# Editing a nanobody against a WXG100 family protein

A lysine projecting from a helix marked this site, where it met a cluster of polar nanobody side chains beside a stretch of hydrophobic surface. It belonged to the target, a WXG100 family type VII secretion target from Mycobacteriaceae. The structures here were modelled, and every effect on binding was a prediction drawn from them, not a measurement.

Target sequence: MTVLHARFSEMIAAAERLIQGSEAVKSRYGSTKTDVEQLLQGSWKGIAPEVHTELWEDWDEGFELVQTAMTEMAMKIIAAAKDFRRASSEL

Starting nanobody: EVQLQASGGGLVQPGGSLRLSCAASGIILSDALTSWYRQAPGKQREVVATIFINGKTIYQDSVEGRFTISRDMAKNTVYLQMNSLKPEDTAVYFCNADLTDKNGRSYWGQGTQVTVSS

Backbone model:
């Protein structure tokens, strides 16, 4: 079952690419947040600070959920790769 | 012969810390995908942390920020630093190494018991 063992390597590489994508999304979020905060400080006199804070808290929570989901998917891909390779060995 | 020797478990109070060690012989851990798994009574074995060959790490959500997987290349050993331990972390912990080439195999250490209780 050489094909199934070759797929282990490919599945692990896919999990690694997903983790790399997760890191890129986190980096882009950080720079976007900085840009928006600079815009608001320079452009919006009188905006209530508590409204601004609540919006970023909601964004932060949403992006944390995305990061968690991407990590869990990577772990599931790795687990599946190990299961497929083990099942092939048993034949 | 490949052997993975896991150690470092014990009884600890909630909030405490332990460091698990997994010493390898017969393979080079820097060439392997290395993971720590745990199995609580009545539950399926689950992965808690993985370190990829390139050194990147991933963690199960429930341990993120509390556990750290690392390697010492000179000692051919992988570690799991476990901080802020909770009763739900009680389990037998296993180290696992997978060679990723087409003839690669999966290797498992014997478990080490971690018990977190007051």
């Amino acid at each position: 079952m050489t094909v199934l063992h070759a797929r282990f390597s490919e599945m692990i590489a896919a999990a690694e690419r997903l983790i790399q994508g997760s890191e890129a999304v986190k980096s882009r979020y950080g720079s976007t947040k900085t840009d928006v905060e600079q815009l608001l400080q320079g452009s919006w006199k009188g905006i209530a600070p508590e409204v601004h804070t609540e919006l970023w808290e909601d964004w932060d929570e949403g992006f944390e959920l995305v990061q968690t989901a991407m990590t869990e998917m990577a772990m599931k891909i790795i687990a599946a790769a190990k299961d497929f390779r083990r099942a092939s060995s048993e034949l | 012969e490949v052997q993975l020797q896991a150690s470092g478990g014990g009884l600890v109070q909630p909030g405490g810390s332990l460091r698990l060690s997994c010493a390898a012989s017969g393979i080079i851990l820097s060439d392997a995908l290395t993971s720590w798994y745990r199995q609580a009574p009545g539950k399926q074995r689950e992965v808690v942390a993985t370190i990829f060959i390139n050194g990147k790490t991933i963690y199960q959500d429930s341990v993120e920020g509390r556990f750290t997987i690392s390697r010492d290349m000179a000692k051919n050993t992988v570690y799991l630093q476990m901080n802020s331990l909770k009763p739900e972390d009680t389990a037998v912990y296993f180290c696992n190494a997978d060679l990723t080439d087409k003839n690669g195999r999966s290797y498992w250490g014997q478990g080490t018991q971690v018990t977190v209780s007051s």

In the starting model, target Lys82 was hydrogen bonded to the binder's Ser35, Tyr37 and Asn96 and formed a salt bridge with its Asp98. The binder's Leu33, Val47, Phe52 and Ile58 covered hydrophobic target residues, among them Ile12, Ile19, Met75 and Ile78. The CDR3 loop ran past target Phe8, Ser9 and Arg85.

## Thr100 to Met

The first trial changed binder Thr100 to Met in CDR3. The threonine had rested against target Phe8 and made a backbone hydrogen bond to Ser9. The edit was expected to help, and it was carried forward.

Met100 lay against target Phe8, Ser9 and Ile12, while the neighbouring binder Asp101 gained a backbone hydrogen bond to target Arg85. The longer, flexible side chain probably covered hydrophobic surface that threonine could not reach.

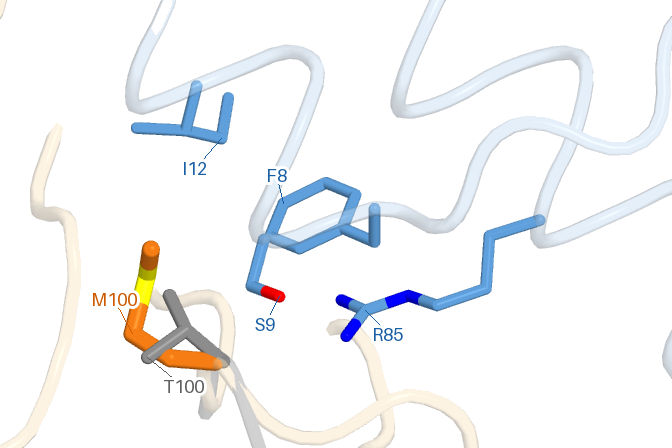
Thr100 to Met, with the old side chain in gray, the new one in orange, and target Phe8, Ser9, Ile12 and Arg85 in blue. In every panel, a dashed line is a polar contact in that particular model; the discussion ignores those that don't recur across predictions.

## Lys102 to Glu

Further along CDR3, Lys102 had only grazed target Arg85 before it was changed to Glu. By the model, the variant was more likely to bind, and it became the best design so far.

Glu102 settled against target Arg7 and hydrogen bonded to the backbone of Phe8. With target arginines nearby, a negative charge plausibly suited this spot better than a positive one, and a carboxylate can accept a hydrogen bond from a backbone amide.

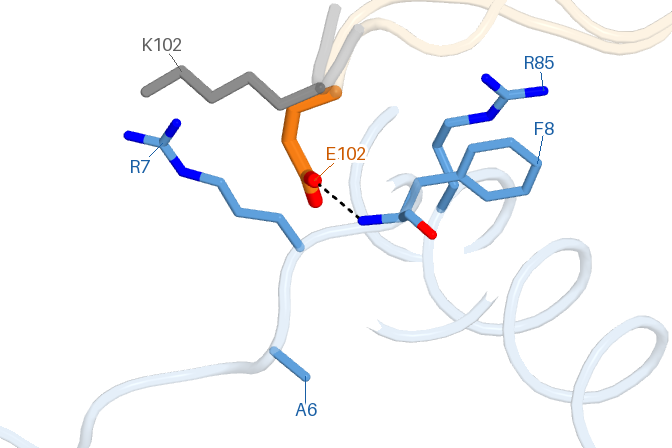
Lys102 to Glu, shown with target Ala6, Arg7, Phe8 and Arg85.

## Leu99 to Pro

Binder Leu99, whose backbone hydrogen bonded to target Arg85, was changed to Pro. This design was far inferior by the score and was dropped.

The model could not place it on the target with confidence. Proline removes the amide hydrogen and restricts backbone rotation, so it may have disrupted the loop shape that met Arg85.

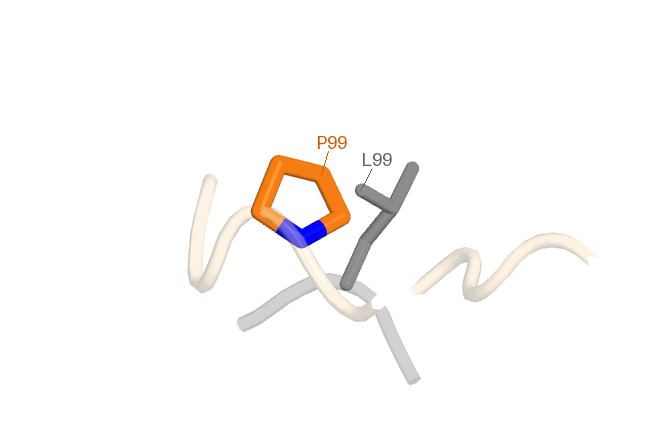
Leu99 to Pro, with no target residue near enough to be drawn.

## Tyr59 to Phe

Changing Tyr59 to Phe removed a hydroxyl from a CDR2 residue that had brushed target Thr71 and Met75. Predicted binding was about the same, and Tyr59 stayed.

Phenylalanine made the same faint contacts. The hydroxyl appeared to contribute little at this edge of the interface.

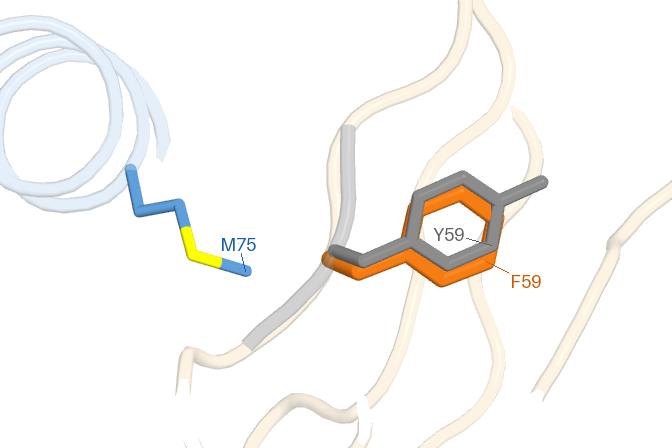
Tyr59 to Phe, beside target Met75.

## Asp98 to Tyr

In CDR3, Asp98 was changed to Tyr. The aspartate had sat against target Phe8 and Lys82, forming salt bridges with Lys82 and Arg85. The edit was expected to hurt badly and was not kept.

No reliable pose emerged, so there were no new contacts to read. Tyrosine removed a negative charge from between positive target residues and added a bulky ring, and either change could have been responsible.

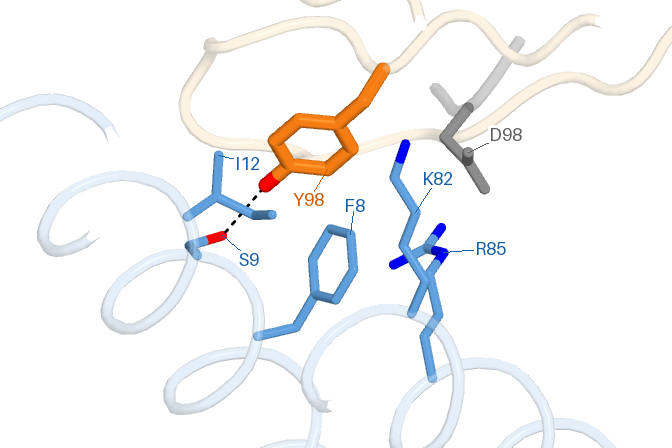
Asp98 to Tyr, among target Phe8, Ser9, Ile12, Lys82 and Arg85.

## Met100 to Asn

This trial changed binder Met100 to Asn, putting a short polar side chain where methionine had touched target Phe8, Ser9 and Ile12. The two designs were roughly level by the score, so Met100 remained.

Asn100 kept only the contact with Ser9, and binder Leu33 lost its packing against target Ile12. The contacts did not explain why these losses cost so little. The result cautioned against attributing methionine's earlier gain entirely to hydrophobic packing.

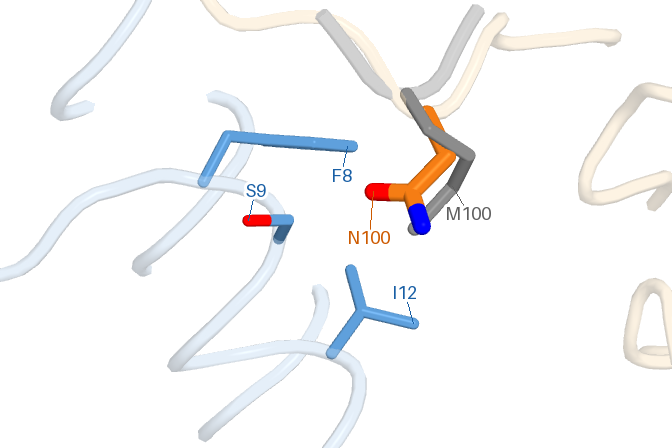
Met100 to Asn, with target Phe8, Ser9 and Ile12.

## Leu33 to Tyr

Leu33, a CDR1 residue that leaned on target Ile12, was changed to Tyr. The model rated the variant far less likely to bind, and leucine was retained.

The variant had no dependable placement on the target. A long, rigid ring with a polar tip may have fitted poorly in the space between the nanobody and the helices.

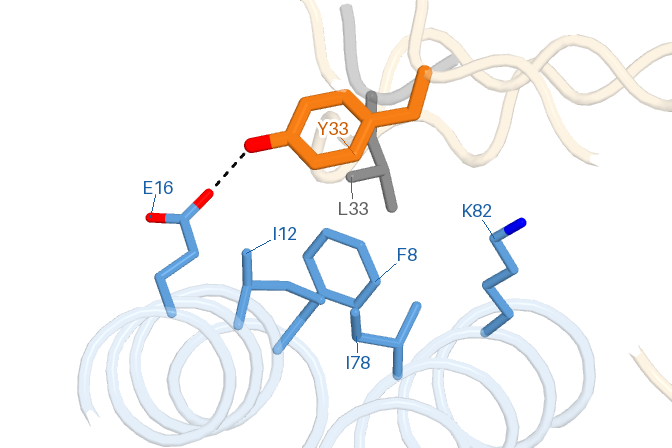
Leu33 to Tyr, shown with target Phe8, Ile12, Glu16, Ile78 and Lys82.

## Ile58 to Val

The edit Ile58 to Val shortened a CDR2 side chain that had nestled against target Ile19 and Met75. It was expected to make little difference, and Ile58 stayed in place.

Val58 still reached both residues and also touched target Thr71. A slightly smaller branched hydrophobic side chain seemed sufficient for this patch.

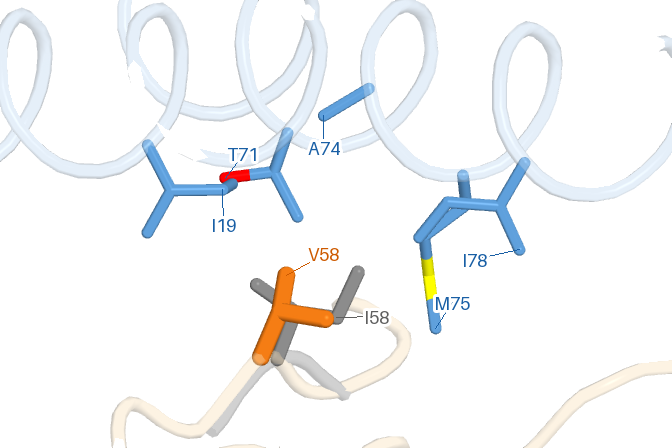
Ile58 to Val, facing target Ile19, Thr71, Ala74, Met75 and Ile78.

## Ile58 to Phe

The same binder isoleucine, still against target Ile19 and Met75, was next changed to Phe. By the score, the result was far inferior to the best design so far, and it was set aside.

The model found no convincing arrangement for the complex. Since valine was tolerated and phenylalanine is also hydrophobic, the likely problem was size or shape, with too little room for a ring.

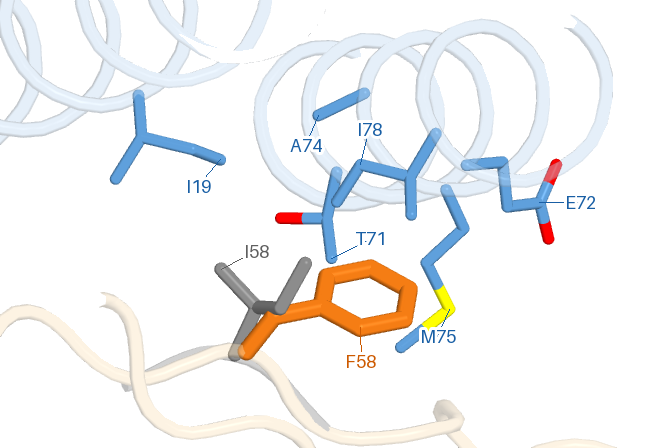
Ile58 to Phe, laid onto the earlier design's pose, with target Ile19, Thr71, Glu72, Ala74, Met75 and Ile78.

## Asp98 to Val

Binder Asp98, the salt bridge partner of target Lys82 and Arg85, was changed to Val. Binding became much less likely, by the model, and the aspartate was kept.

This variant could not be positioned confidently either. Valine is close to aspartate in size, so bulk alone was a poor explanation for both substitutions tried here. Their shared loss of negative charge was the more probable cause.

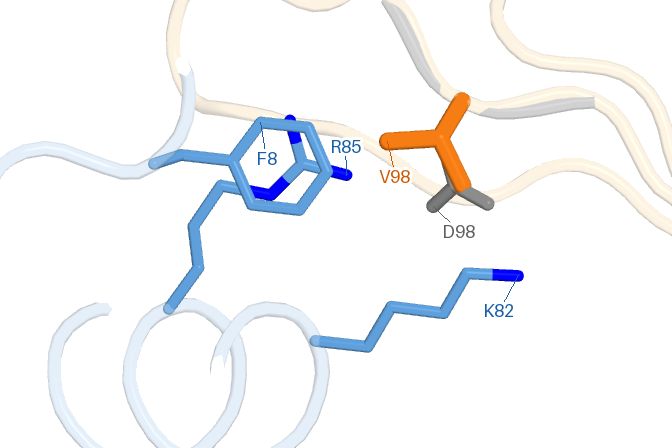
Asp98 to Val, overlaid on the earlier design's pose, with target Phe8, Lys82 and Arg85.

## Gly104 to Ile

Gly104 in CDR3, which made a backbone hydrogen bond to target Arg85, was changed to Ile. The edit was expected to hurt severely and was discarded.

The predicted pose was too uncertain to interpret. Glycine permits tight turns and close approaches that a branched side chain resists, and the loop may have needed that freedom.

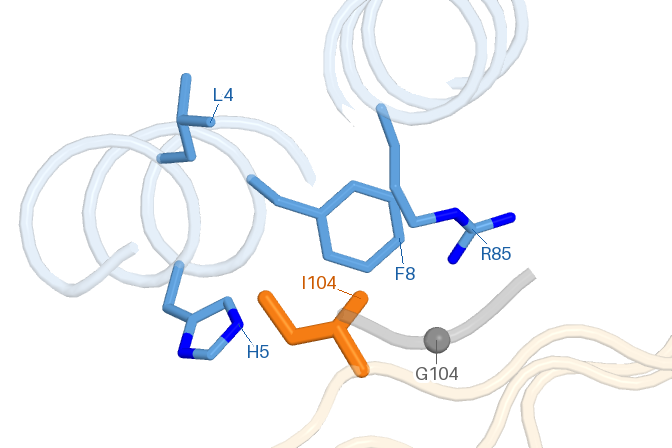
Gly104 to Ile, near target Leu4, His5, Phe8 and Arg85.

## Gly104 to Asp

Another trial changed Gly104 to Asp, placing an acid where the binder's backbone had bonded to target Arg85. This design was far inferior by the score, so glycine stayed.

Asp104 lay against Arg85 without the backbone bond. Binder Asp101 also lost its bond to Arg85, and Glu102 lost its contacts with target Arg7 and the Phe8 backbone. New packing appeared between binder Phe52 and target Ile19, and between binder Asp98 and Arg85, but evidently did not compensate. Together, the substitutions at 104 suggested that the loop's shape depended on glycine, even when the replacement offered a complementary charge.

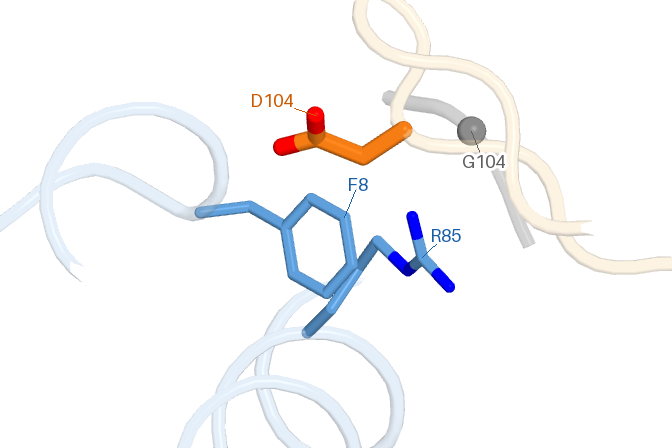
Gly104 to Asp, with target Phe8 and Arg85.

## Ser106 to Asn

Toward the end of CDR3, Ser106 was changed to Asn. The serine had made only glancing contact with target Lys82 and Arg85. By the model, the variant was much less likely to bind, and it was not carried forward.

Asn106 merely skimmed Arg85. Elsewhere, binder Leu33 and Phe52 lost their packing against target Ile12, and Leu99 lost its backbone bond to Arg85. These scattered losses suggested that the small serine helped seat the loop, despite touching so little itself.

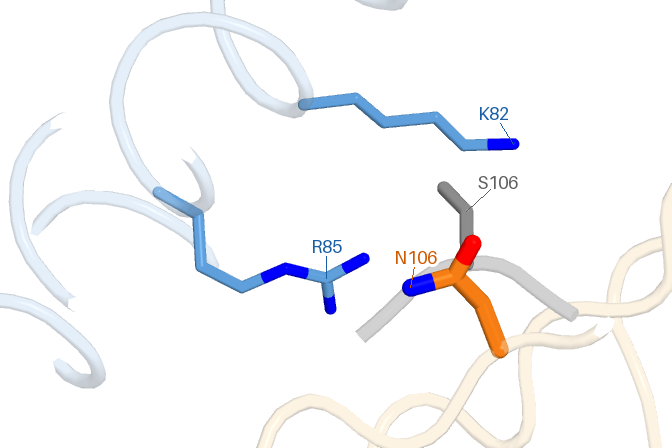
Ser106 to Asn, beside target Lys82 and Arg85.

## Leu99 to Ala

Changing Leu99 to Ala trimmed a binder residue that had engaged target Arg85 through its backbone. The model found the variant about as likely to bind, and Leu99 remained.

Alanine preserved the hydrogen bond. Read alongside the proline result, this implied that the backbone mattered more here than the leucine side chain.

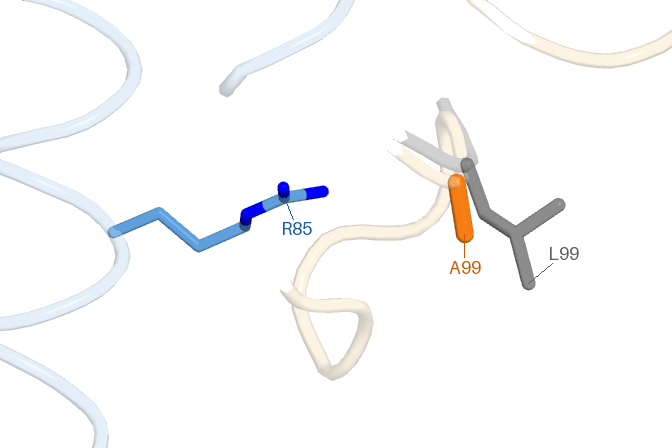
Leu99 to Ala, shown with target Arg85.

## Phe52 to Tyr

In CDR2, Phe52 was changed to Tyr. Its ring had pressed against target Ile12, Ala15, Glu16 and Ile78. The added hydroxyl was expected to hurt greatly, and the edit was rejected.

Tyr52 kept these contacts except the one with Ala15, a difference too modest to explain the outcome clearly. One possibility was the cost of burying a hydroxyl against a largely nonpolar surface without a hydrogen bond partner.

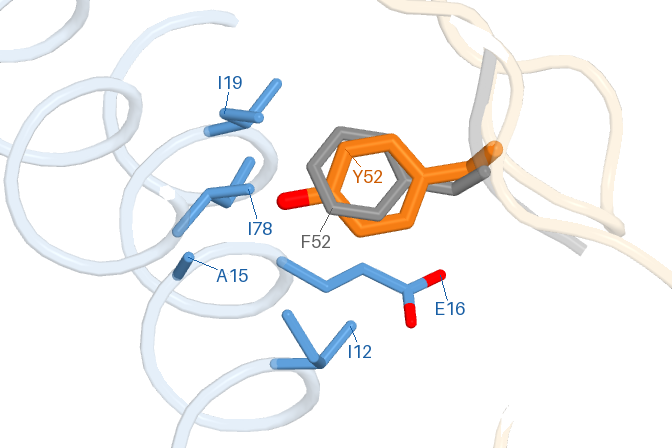
Phe52 to Tyr, among target Ile12, Ala15, Glu16, Ile19 and Ile78.

## Ser35 to Glu

Ser35 in CDR1 was changed to Glu. Although hydrogen bonded to target Lys82 at the start, the serine scarcely reached it in the best design so far. The variant was superior by the score, and the edit was carried forward.

Glu35 formed a salt bridge with Lys82. Binder Leu33 loosened from target Ile12, as did Met100 from target Ser9, but the longer reach and added charge pairing probably outweighed those losses.

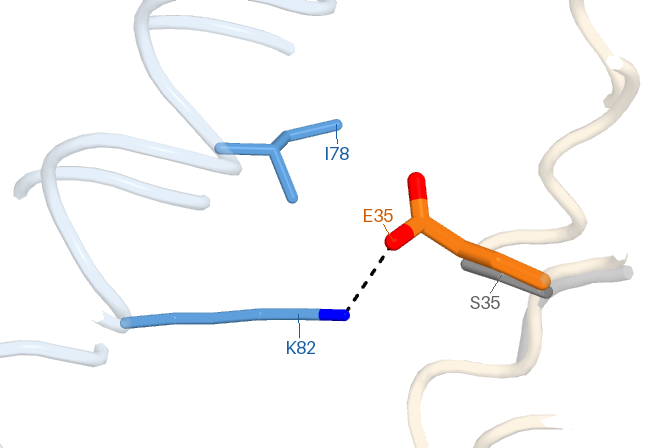
Ser35 to Glu, with target Ile78 and Lys82.

## Leu33 to Gln

With Glu35 in place, binder Leu33 was in only light contact with target Ile12, Ile78 and Lys82 when it was changed to Gln. The edit was expected to hurt, and leucine stayed.

Gln33 rested against target Ile78, where its polar amide may have been a poor match. Taken with the larger penalty for tyrosine, this pointed to a preference for a nonpolar side chain of moderate size.

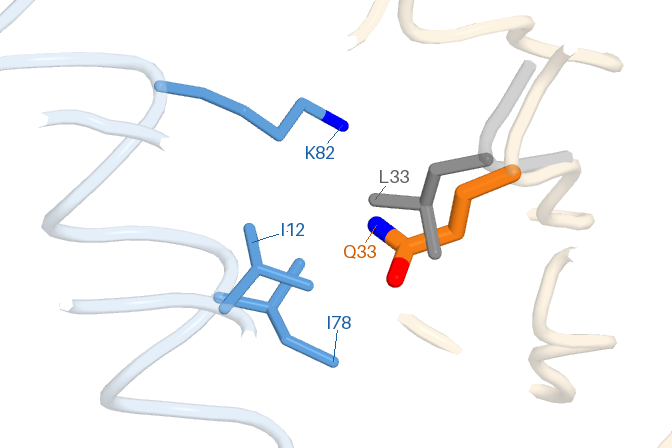
Leu33 to Gln, near target Ile12, Ile78 and Lys82.

## Ser35 to Glu, Thr100 to Met and Lys102 to Glu together

The best design overall carried these three edits. By the model, it was far more likely to bind than the starting nanobody, though confidence in its predicted interface was moderate.

Final nanobody: EVQLQASGGGLVQPGGSLRLSCAASGIILSDALTEWYRQAPGKQREVVATIFINGKTIYQDSVEGRFTISRDMAKNTVYLQMNSLKPEDTAVYFCNADLMDENGRSYWGQGTQVTVSS

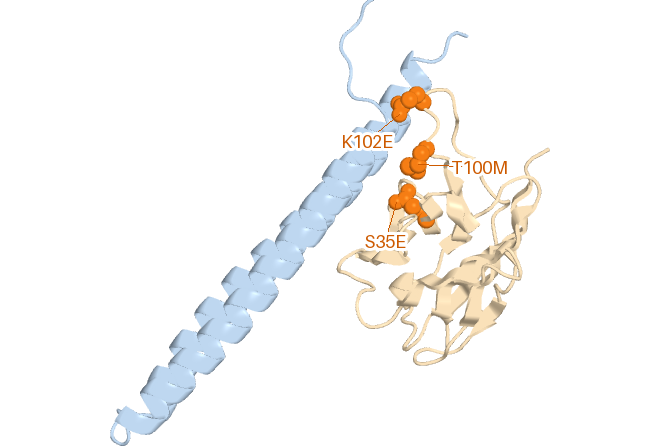
The final complex, with the target in pale blue, the binder in pale orange, and the side chains that differ from the start as orange spheres.

## What the predictions favored

The predictions favored acidic side chains facing the target's basic residues. Binder Asp98 bridged target Lys82 and Arg85, while Glu35 joined Tyr37 and Asn96 around Lys82. Binder Glu102 lay against target Arg7 and hydrogen bonded to Phe8 and Ser9. The CDR3 backbone also held Arg85, an arrangement that appeared to favor Gly104 and Ser106 and to accept leucine or alanine at 99.

Along the hydrophobic faces of the helices, the model preferred closely fitting nonpolar binder residues: leucine at 33, phenylalanine at 52, and isoleucine or valine at 58. Position 100 was more permissive, with methionine superior to threonine by the score and asparagine about level with methionine.

The changes to avoid, by these predictions, were removing the charge at 98, adding rings at 33 or 58, adding polar groups at 33 or 52, and disturbing CDR3 with proline at 99 or larger residues at 104 and 106.